# Substitutions in a minibinder against a Chlamydiota DUF2059 protein

## The starting interface

The starting design is a helical minibinder of 78 residues, set against a largely helical surface of its target, a DUF2059 domain-containing protein from Chlamydiota. All structures, and all gains, losses and neutral effects, are computed rather than measured.

Target: MSNLTKKKDIIELIRWCVLTPEALDQVLYGYVIAALGDRKDNPKLIIDIVKKKVTEDSFIEQFVPAFDAKCTHEEIKYLLDFYKSDVMKKFMAGKNISTPIFEAFNTIIKEVLETSK

Starting binder: PRAADLIVEAFREFFSGFDPDAVETAAQELESYLEAQNASDDEMLDVVDTEDFEAVFIYLFPYIFHATIFAKVTGKSN

Here is the predicted structure of the unmutated complex.
Amino acid sequence: MSNLTKKKDIIELIRWCVLTPEALDQVLYGYVIAALGDRKDNPKLIIDIVKKKVTEDSFIEQFVPAFDAKCTHEEIKYLLDFYKSDVMKKFMAGKNISTPIFEAFNTIIKEVLETSK
Amino acid sequence: PRAADLIVEAFREFFSGFDPDAVETAAQELESYLEAQNASDDEMLDVVDTEDFEAVFIYLFPYIFHATIFAKVTGKSN
């Protein structure tokens, strides 16, 4: 019974950590670009198929054993509480935080490339 | 050094405070992406100024971020 409760908490953690709707479209687009080379004929279609698959409980359950082996139930609860906290919700809410971070990185690499001539 | 090598090393340095295994995995994916562009050093400024390059970064950052949180909570940070 405790293993079933831990399993439920792990599934919820995976959903909160990885599968927010706003971030998922951007992550999957980058995945398609990175994994399949240049843009494929219809990346939107591939993204929609993959998004439906990765949000299914049957798919998510495949990753449960790895989390179960690496974390105690108390660590899973701590992570879940952290990701559900008001601070994390604000941090992850609506706005793409990766874009400002990318702009900072991109400024650095452009400077590095210019000074290496 | 090649422009792609400089970009990947800057990526490793940019994330030097994050989980090193996750950063290295992401750096290797970035390196593969840059090499697949088949761009000269002079063309690399054009490559990094694309929406596709941004999309790859946006894919890699959440992986590094969450892997680091996970590592710190499960005892790698303590």

Binder helix 1 lays hydrophobic side chains along the target from Ile101 to Leu113, and helix 3 forms a salt bridge to target Lys110. Helix 2 touches target Ile33. The long helix 4 runs from target Tyr29, Ile33 and Phe102 to a patch around target Leu79 and Tyr83. Each mutant is built on and compared with the template, the best design so far.

## Contacts along helices 1, 2 and 4

The first mutant combines Leu6Phe, at a contact with target Val112, and Tyr59Leu, which removes a ring lying against target Gly30, Tyr31 and Ala34. The pair is predicted to be severely damaging and is dropped. No reliable complex emerges, so crowding at position 6 and lost packing at position 59 remain only possibilities.

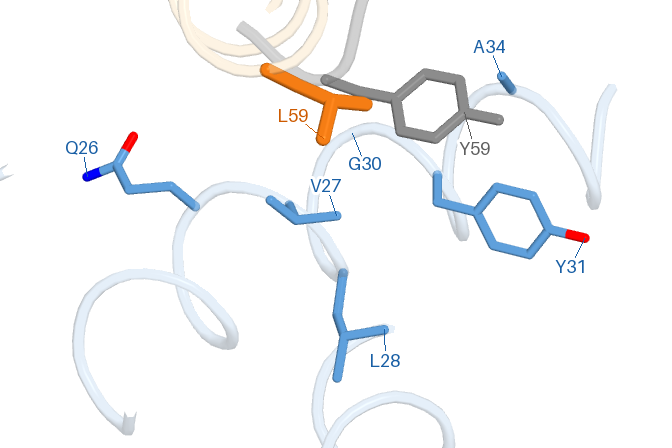
Tyr59Leu near target Gly30, Tyr31 and Ala34, with the old side chain gray, the new one orange and target residues blue. These views use one predicted model apiece and draw its polar contacts as dashes; a bond that most other predictions lack is treated as absent in the text.

Ala10Leu enlarges a residue that only grazes target Phe105 and Ile109. It is predicted to be tolerated, without clear gain, and the template stands. The leucine reaches target Ile108, Ile109 and Val112, but binder Leu6 loses target Val112 and binder Phe53 loses target Phe105. These changes may offset each other.

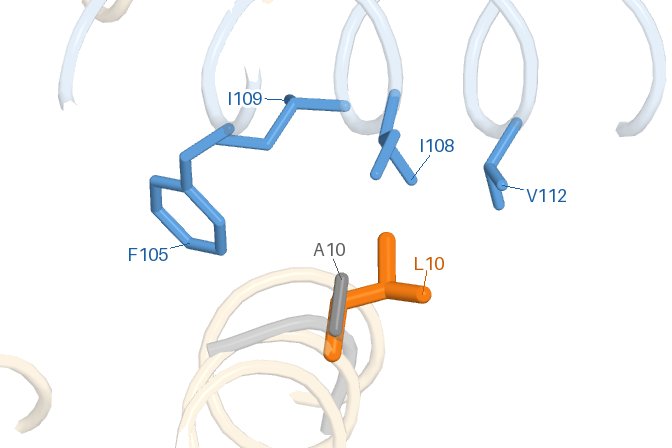
Ala10Leu beside target Phe105, Ile108, Ile109 and Val112.

Asp52Ser, Phe53Ile and Ala55Gly come together in helix 4. The aspartate hydrogen-bonds to target Tyr29 and touches target Ile33, the phenylalanine meets target Phe102, Phe105 and Ile109, and the alanine rests on target Tyr29. This mutant is predicted to diminish binding and is set aside. Its placement is uncertain, though smaller side chains could weaken packing and glycine could loosen the helix.

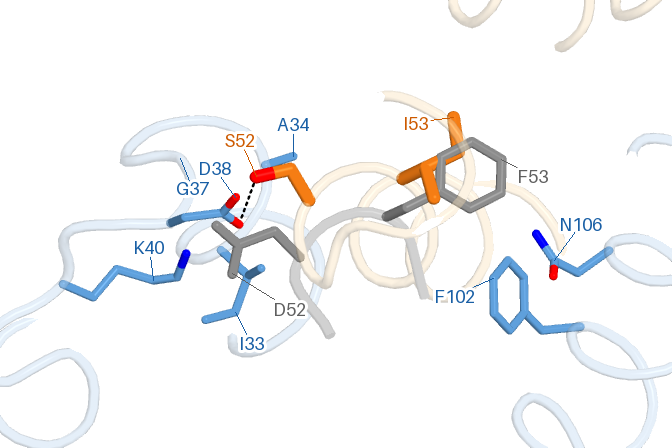
Asp52Ser and Phe53Ile with target Ile33, Lys40, Phe102 and Asn106.

Tyr33Phe removes a hydroxyl from a ring touching target Ile33, while Ile69Met replaces a branched side chain against target Phe82 and Tyr83. The combination is predicted to be damaging and is not kept. The ring retains its contact, but the methionine loses target Tyr83, and binder Asp49 stops packing against target Lys110. Looser packing may be responsible, although neither substitution is isolated.

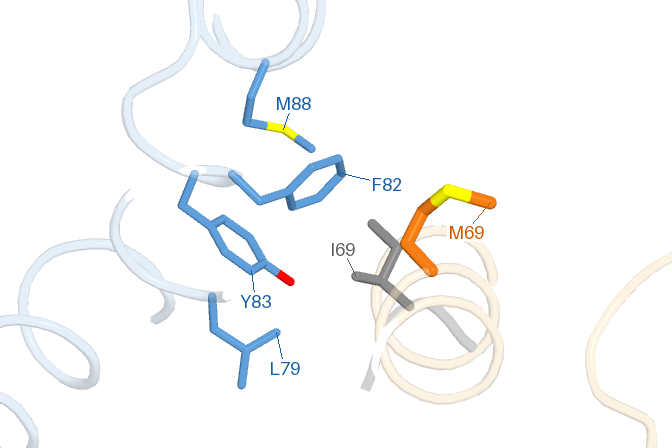
Ile69Met among target Leu79, Phe82, Tyr83 and Met88.

Phe14His alters a ring that contacts target Ile101, Ala104, Phe105 and Ile108. It is joined by Ala55Ile, at target Tyr29, and Phe61Tyr, at target Ile101. Together they are predicted to diminish binding sharply, leaving the template unchanged. The model gives no dependable arrangement; one possible cost is placing polar histidine on a hydrophobic surface.

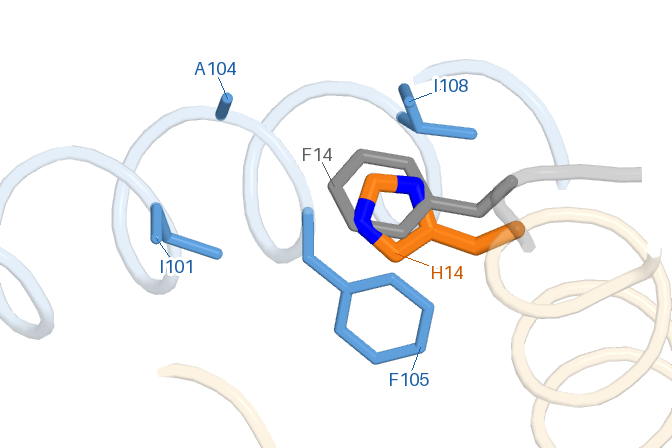
Phe14His facing target Ile101, Ala104, Phe105 and Ile108.

Phe14Tyr changes the same ring, accompanied by Glu54Lys, which reverses a charge beside target Phe102. This mutant is predicted to be advantageous and becomes the template. Both residues keep their packing partners, and the tyrosine adds a hydrogen bond to the backbone of target Ile101. That bond plausibly helps, but the charge reversal may also contribute.

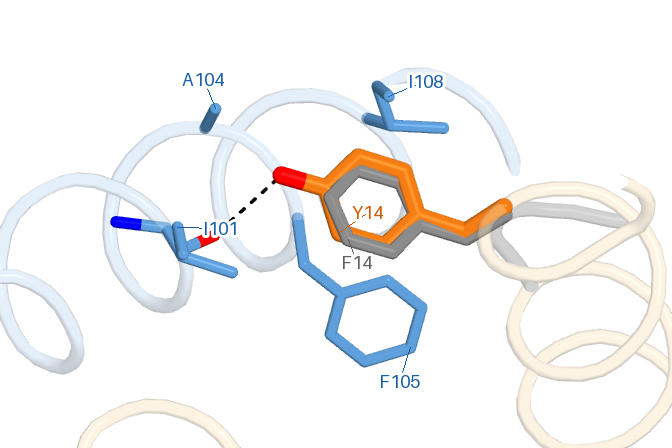
Phe14Tyr facing target Ile101, Ala104, Phe105 and Ile108.

## The start of helix 4 and its neighbors

Tyr33Leu and Ala55Arg replace residues touching target Ile33 and Tyr29, respectively. They are predicted to be highly damaging and are discarded. The arginine still meets target Tyr29, but binder positions 33, 52 and 56 all lose target Ile33, and binder Phe53 loses target Phe105. New contacts from binder Phe15 to target Ile101 and binder Tyr59 to target Gln26 apparently fail to compensate.

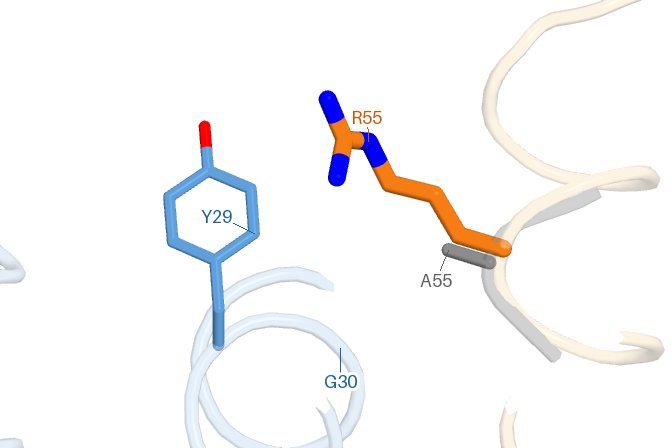
Ala55Arg next to target Tyr29 and Gly30.

Val56Ile lengthens a side chain resting on target Ile33 and Ala34. The substitution is predicted to be tolerated, with little change, so the template keeps valine. Isoleucine holds the same partners, suggesting room for a slightly larger aliphatic group, although binder Phe70 loses a contact with target Tyr83.

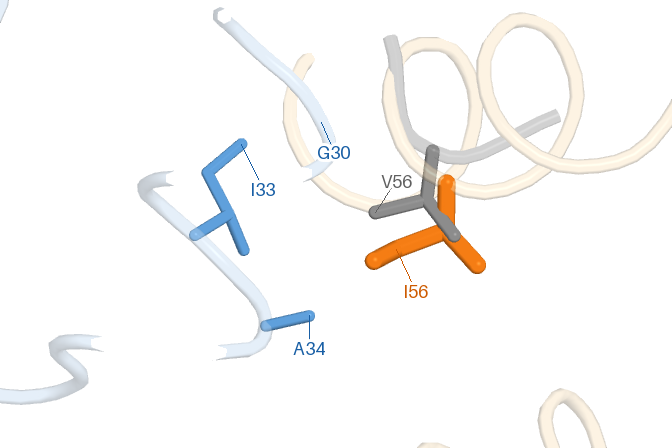
Val56Ile with target Gly30, Ile33 and Ala34.

Phe57Tyr adds a hydroxyl to a ring set among target Ile101, Phe102 and Phe105. It is predicted to diminish binding and is not adopted. The ring keeps those neighbors, but binder Tyr14 loses target Ala104 and binder Phe53 loses target Phe105. The hydroxyl gains no hydrogen bond to the target, so it may be costly to bury and may displace nearby rings.

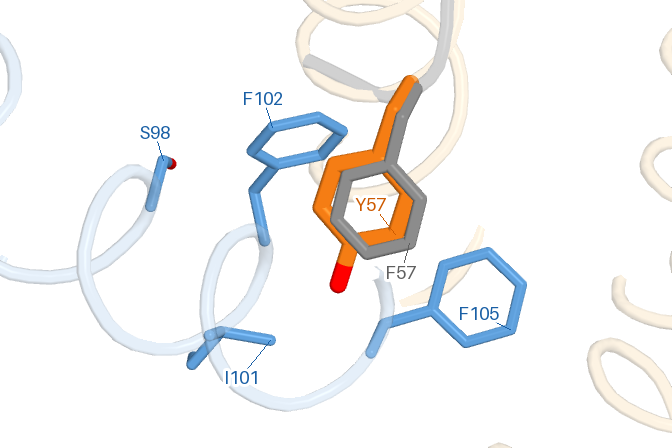
Phe57Tyr among target Ser98, Ile101, Phe102 and Phe105.

Phe57Met alters that site again, together with Phe11Ala, which removes a ring from target Phe105, and Ala55Tyr, which adds one at target Tyr29. The mutant is predicted to be severely damaging and is dropped. It cannot be placed reliably. Loss of aromatic packing around target Phe105 is one plausible cause, and bulk at binder position 55 is another.

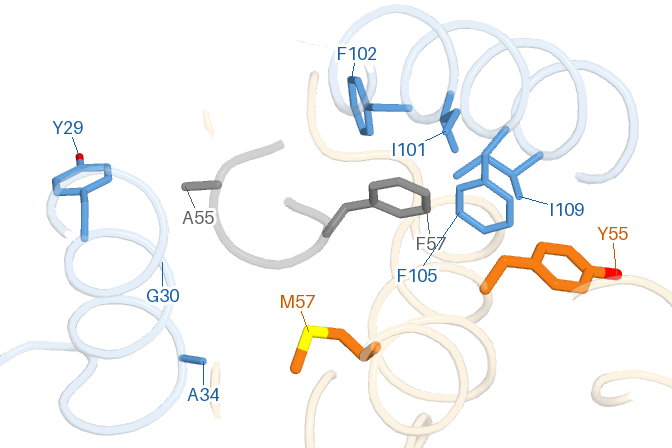
Phe57Met and Ala55Tyr, overlaid on the earlier design's pose, near target Tyr29, Ile101, Phe102 and Phe105.

Phe15Tyr changes a residue that just brushes target Ile101. With it come Asp52Asn, at target Ile33, and Val56Phe, at target Ile33 and Ala34. The set is predicted to diminish binding greatly, and the template stands. No trustworthy contacts are available to explain this, though phenylalanine may be too large for position 56.

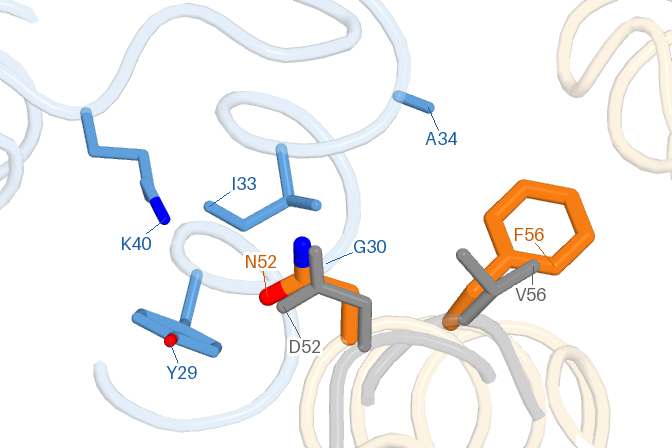
Asp52Asn and Val56Phe near target Tyr29, Ile33 and Ala34.

## Contacts along helices 1, 3 and 4

Ile7Val shortens a side chain against target Ile109 and Leu113, Tyr14Phe removes the hydroxyl bonded to target Ile101, and Asp49Ser removes the charge paired with target Lys110. The mutant is predicted to be tolerated but offers no clear advantage and is not carried forward. Valine and phenylalanine preserve the packing, serine hydrogen-bonds to target Lys110, and binder Val48 gains target Leu113. In this combination, the tyrosine's hydrogen bond and the salt bridge both appear dispensable.

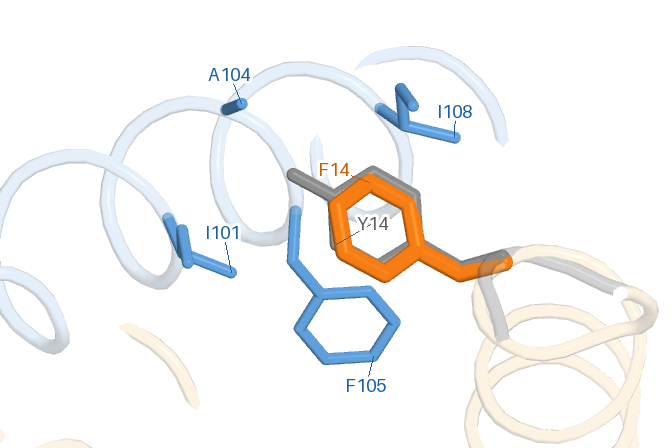
Tyr14Phe beside target Ile101, Ala104, Phe105 and Ile108.

Phe70Ser replaces a ring that, in the current template, contacts target Leu13, Cys17, Phe67, Leu79 and Tyr83. It is predicted to be damaging and is rejected. Serine makes no lasting contact, and binder Phe65 loses target Phe91. A small polar group probably leaves this hydrophobic pocket unfilled.

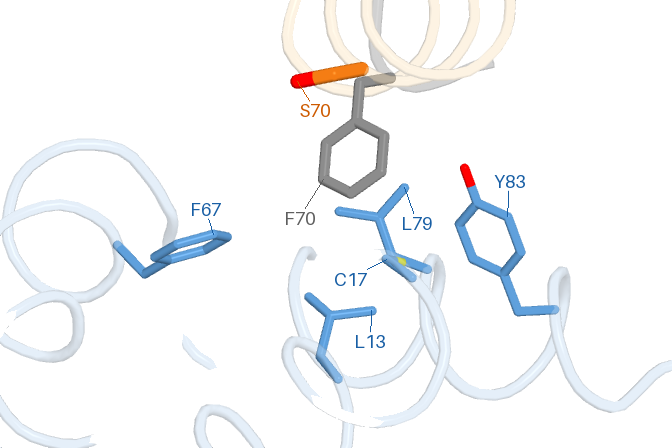
Phe70Ser with target Leu13, Cys17, Phe67, Leu79 and Tyr83.

Val56Ser puts a polar group where valine meets target Ile33 and Ala34. This is predicted to diminish binding sharply, so valine stays. Serine has no stable partner on the target, binder Tyr33 and Asp52 lose target Ile33, and binder Phe53 loses target Phe105. Given the tolerance for isoleucine, a compact hydrophobic residue here seems to support the surrounding interface.

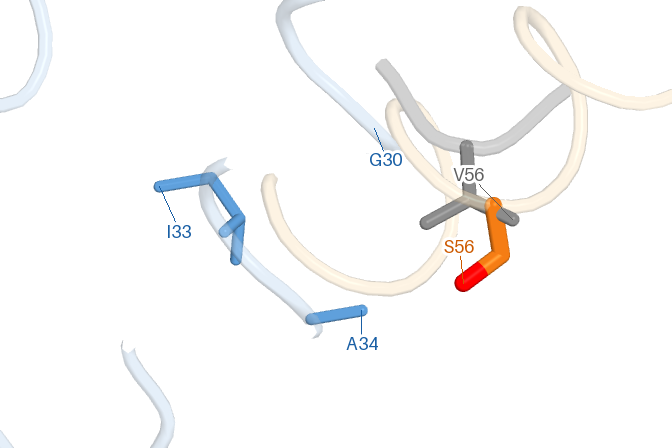
Val56Ser with target Gly30, Ile33 and Ala34.

Leu6Val trims a residue now touching target Val112 and Leu113. It is predicted to be tolerated, with no benefit, and leucine is retained. Valine reaches both partners, which may explain the neutral result, even though binder Tyr33 loses target Ile33 and binder Met44 loses target Leu113.

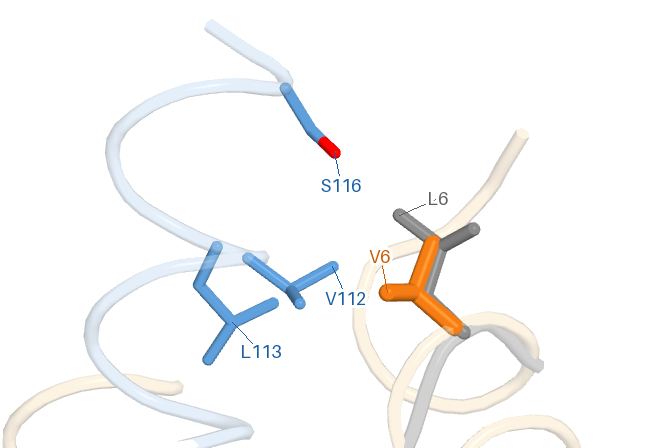
Leu6Val near target Val112, Leu113 and Ser116.

Leu45Asn changes a residue lying against target Lys110 and Leu113, while Ser77Gln changes a loop residue with no consistent target contact. The pair is predicted to be highly damaging and is discarded. The bound arrangement is unresolved. Loss of the leucine's hydrophobic packing is the likelier cause, but the two effects are not separated.

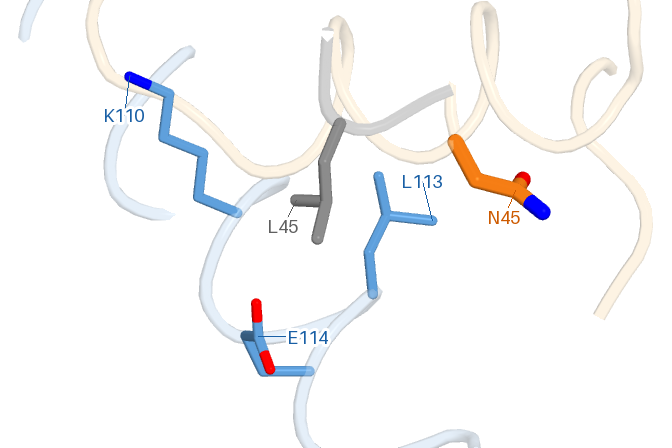
Leu45Asn, overlaid on the earlier design's pose, beside target Lys110, Leu113 and Glu114.

## The length of helix 4 and the adjoining helix 3

Pro62Tyr replaces a proline within helix 4 that has only marginal contact with target Val27. It is predicted to boost binding and enters the template. Tyrosine hydrogen-bonds to target Gln26 and lies against target Val27, Met92 and Ser98. It probably fills unused space, and removing proline may also steady the helix.

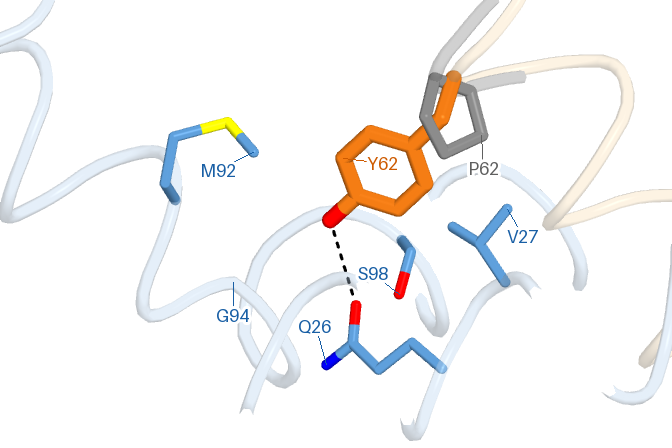
Pro62Tyr among target Gln26, Val27, Met92 and Ser98.

Asp49Glu lengthens the acid paired with target Lys110, Lys54Ala shortens a side chain on target Phe102, and Phe70Ile replaces a ring now touching target Phe67, Cys71 and Leu79. The mutant is predicted to be advantageous and becomes the template. Glutamate keeps the salt bridge and adds packing against that lysine, alanine still meets target Phe102, and isoleucine retains target Phe67 and Leu79. Binder His66 gains target Val18, while binder Tyr14, Leu45 and Tyr62 lose target Ala104, Lys110 and Ser98, respectively. Glutamate's longer reach may help, but these mixed changes single out no substitution.

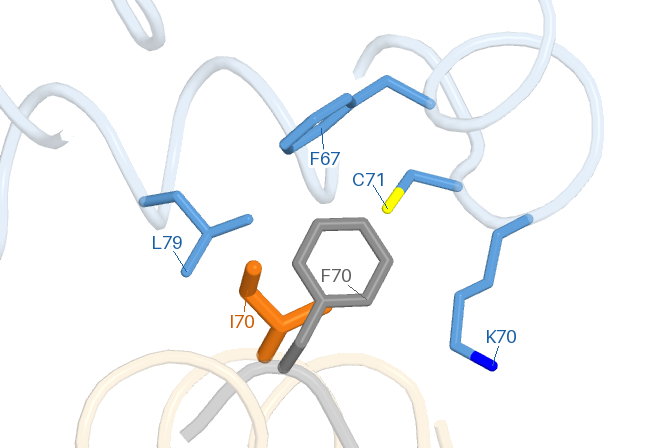
Phe70Ile with target Phe67, Lys70, Cys71 and Leu79.

## The resulting interface

The best design carries Phe14Tyr, Asp49Glu, Glu54Ala, Pro62Tyr and Phe70Ile. Together these are predicted to be strongly advantageous over the start, and the interface is modelled with confidence.

Final binder: PRAADLIVEAFREYFSGFDPDAVETAAQELESYLEAQNASDDEMLDVVETEDFAAVFIYLFYYIFHATIIAKVTGKSN

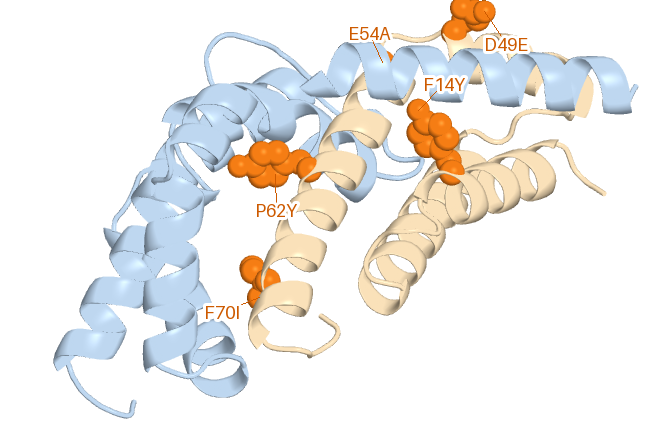
The final complex, with the target pale blue, the binder pale orange and side chains that differ from the start as orange spheres.

The predictions favor a broad hydrophobic face with a few well-placed polar groups. Aromatic residues at binder positions 11, 14, 53 and 57 cover the target from Ile101 to Ile109. Position 14 accepts tyrosine or phenylalanine, whereas position 57 prefers phenylalanine. Position 56 needs a compact hydrophobic residue, valine or isoleucine, against target Ile33 and Ala34. Position 70 suits phenylalanine or, in the combination tested, isoleucine against target Phe67 and Leu79.

Tyrosine at binder position 62 is the only gain isolated by a single substitution; in the final model it touches target Ala23 and Val27 and hydrogen-bonds to the backbone of target Val18. Binder position 49 supplies a polar partner for target Lys110, glutamate in the best design.

The predictions argue against serine at binder positions 56 and 70 and an added hydroxyl at 57. More tentatively, they favor keeping binder Leu45, Ala55 and Tyr59, whose replacements appear only in combinations predicted to be damaging.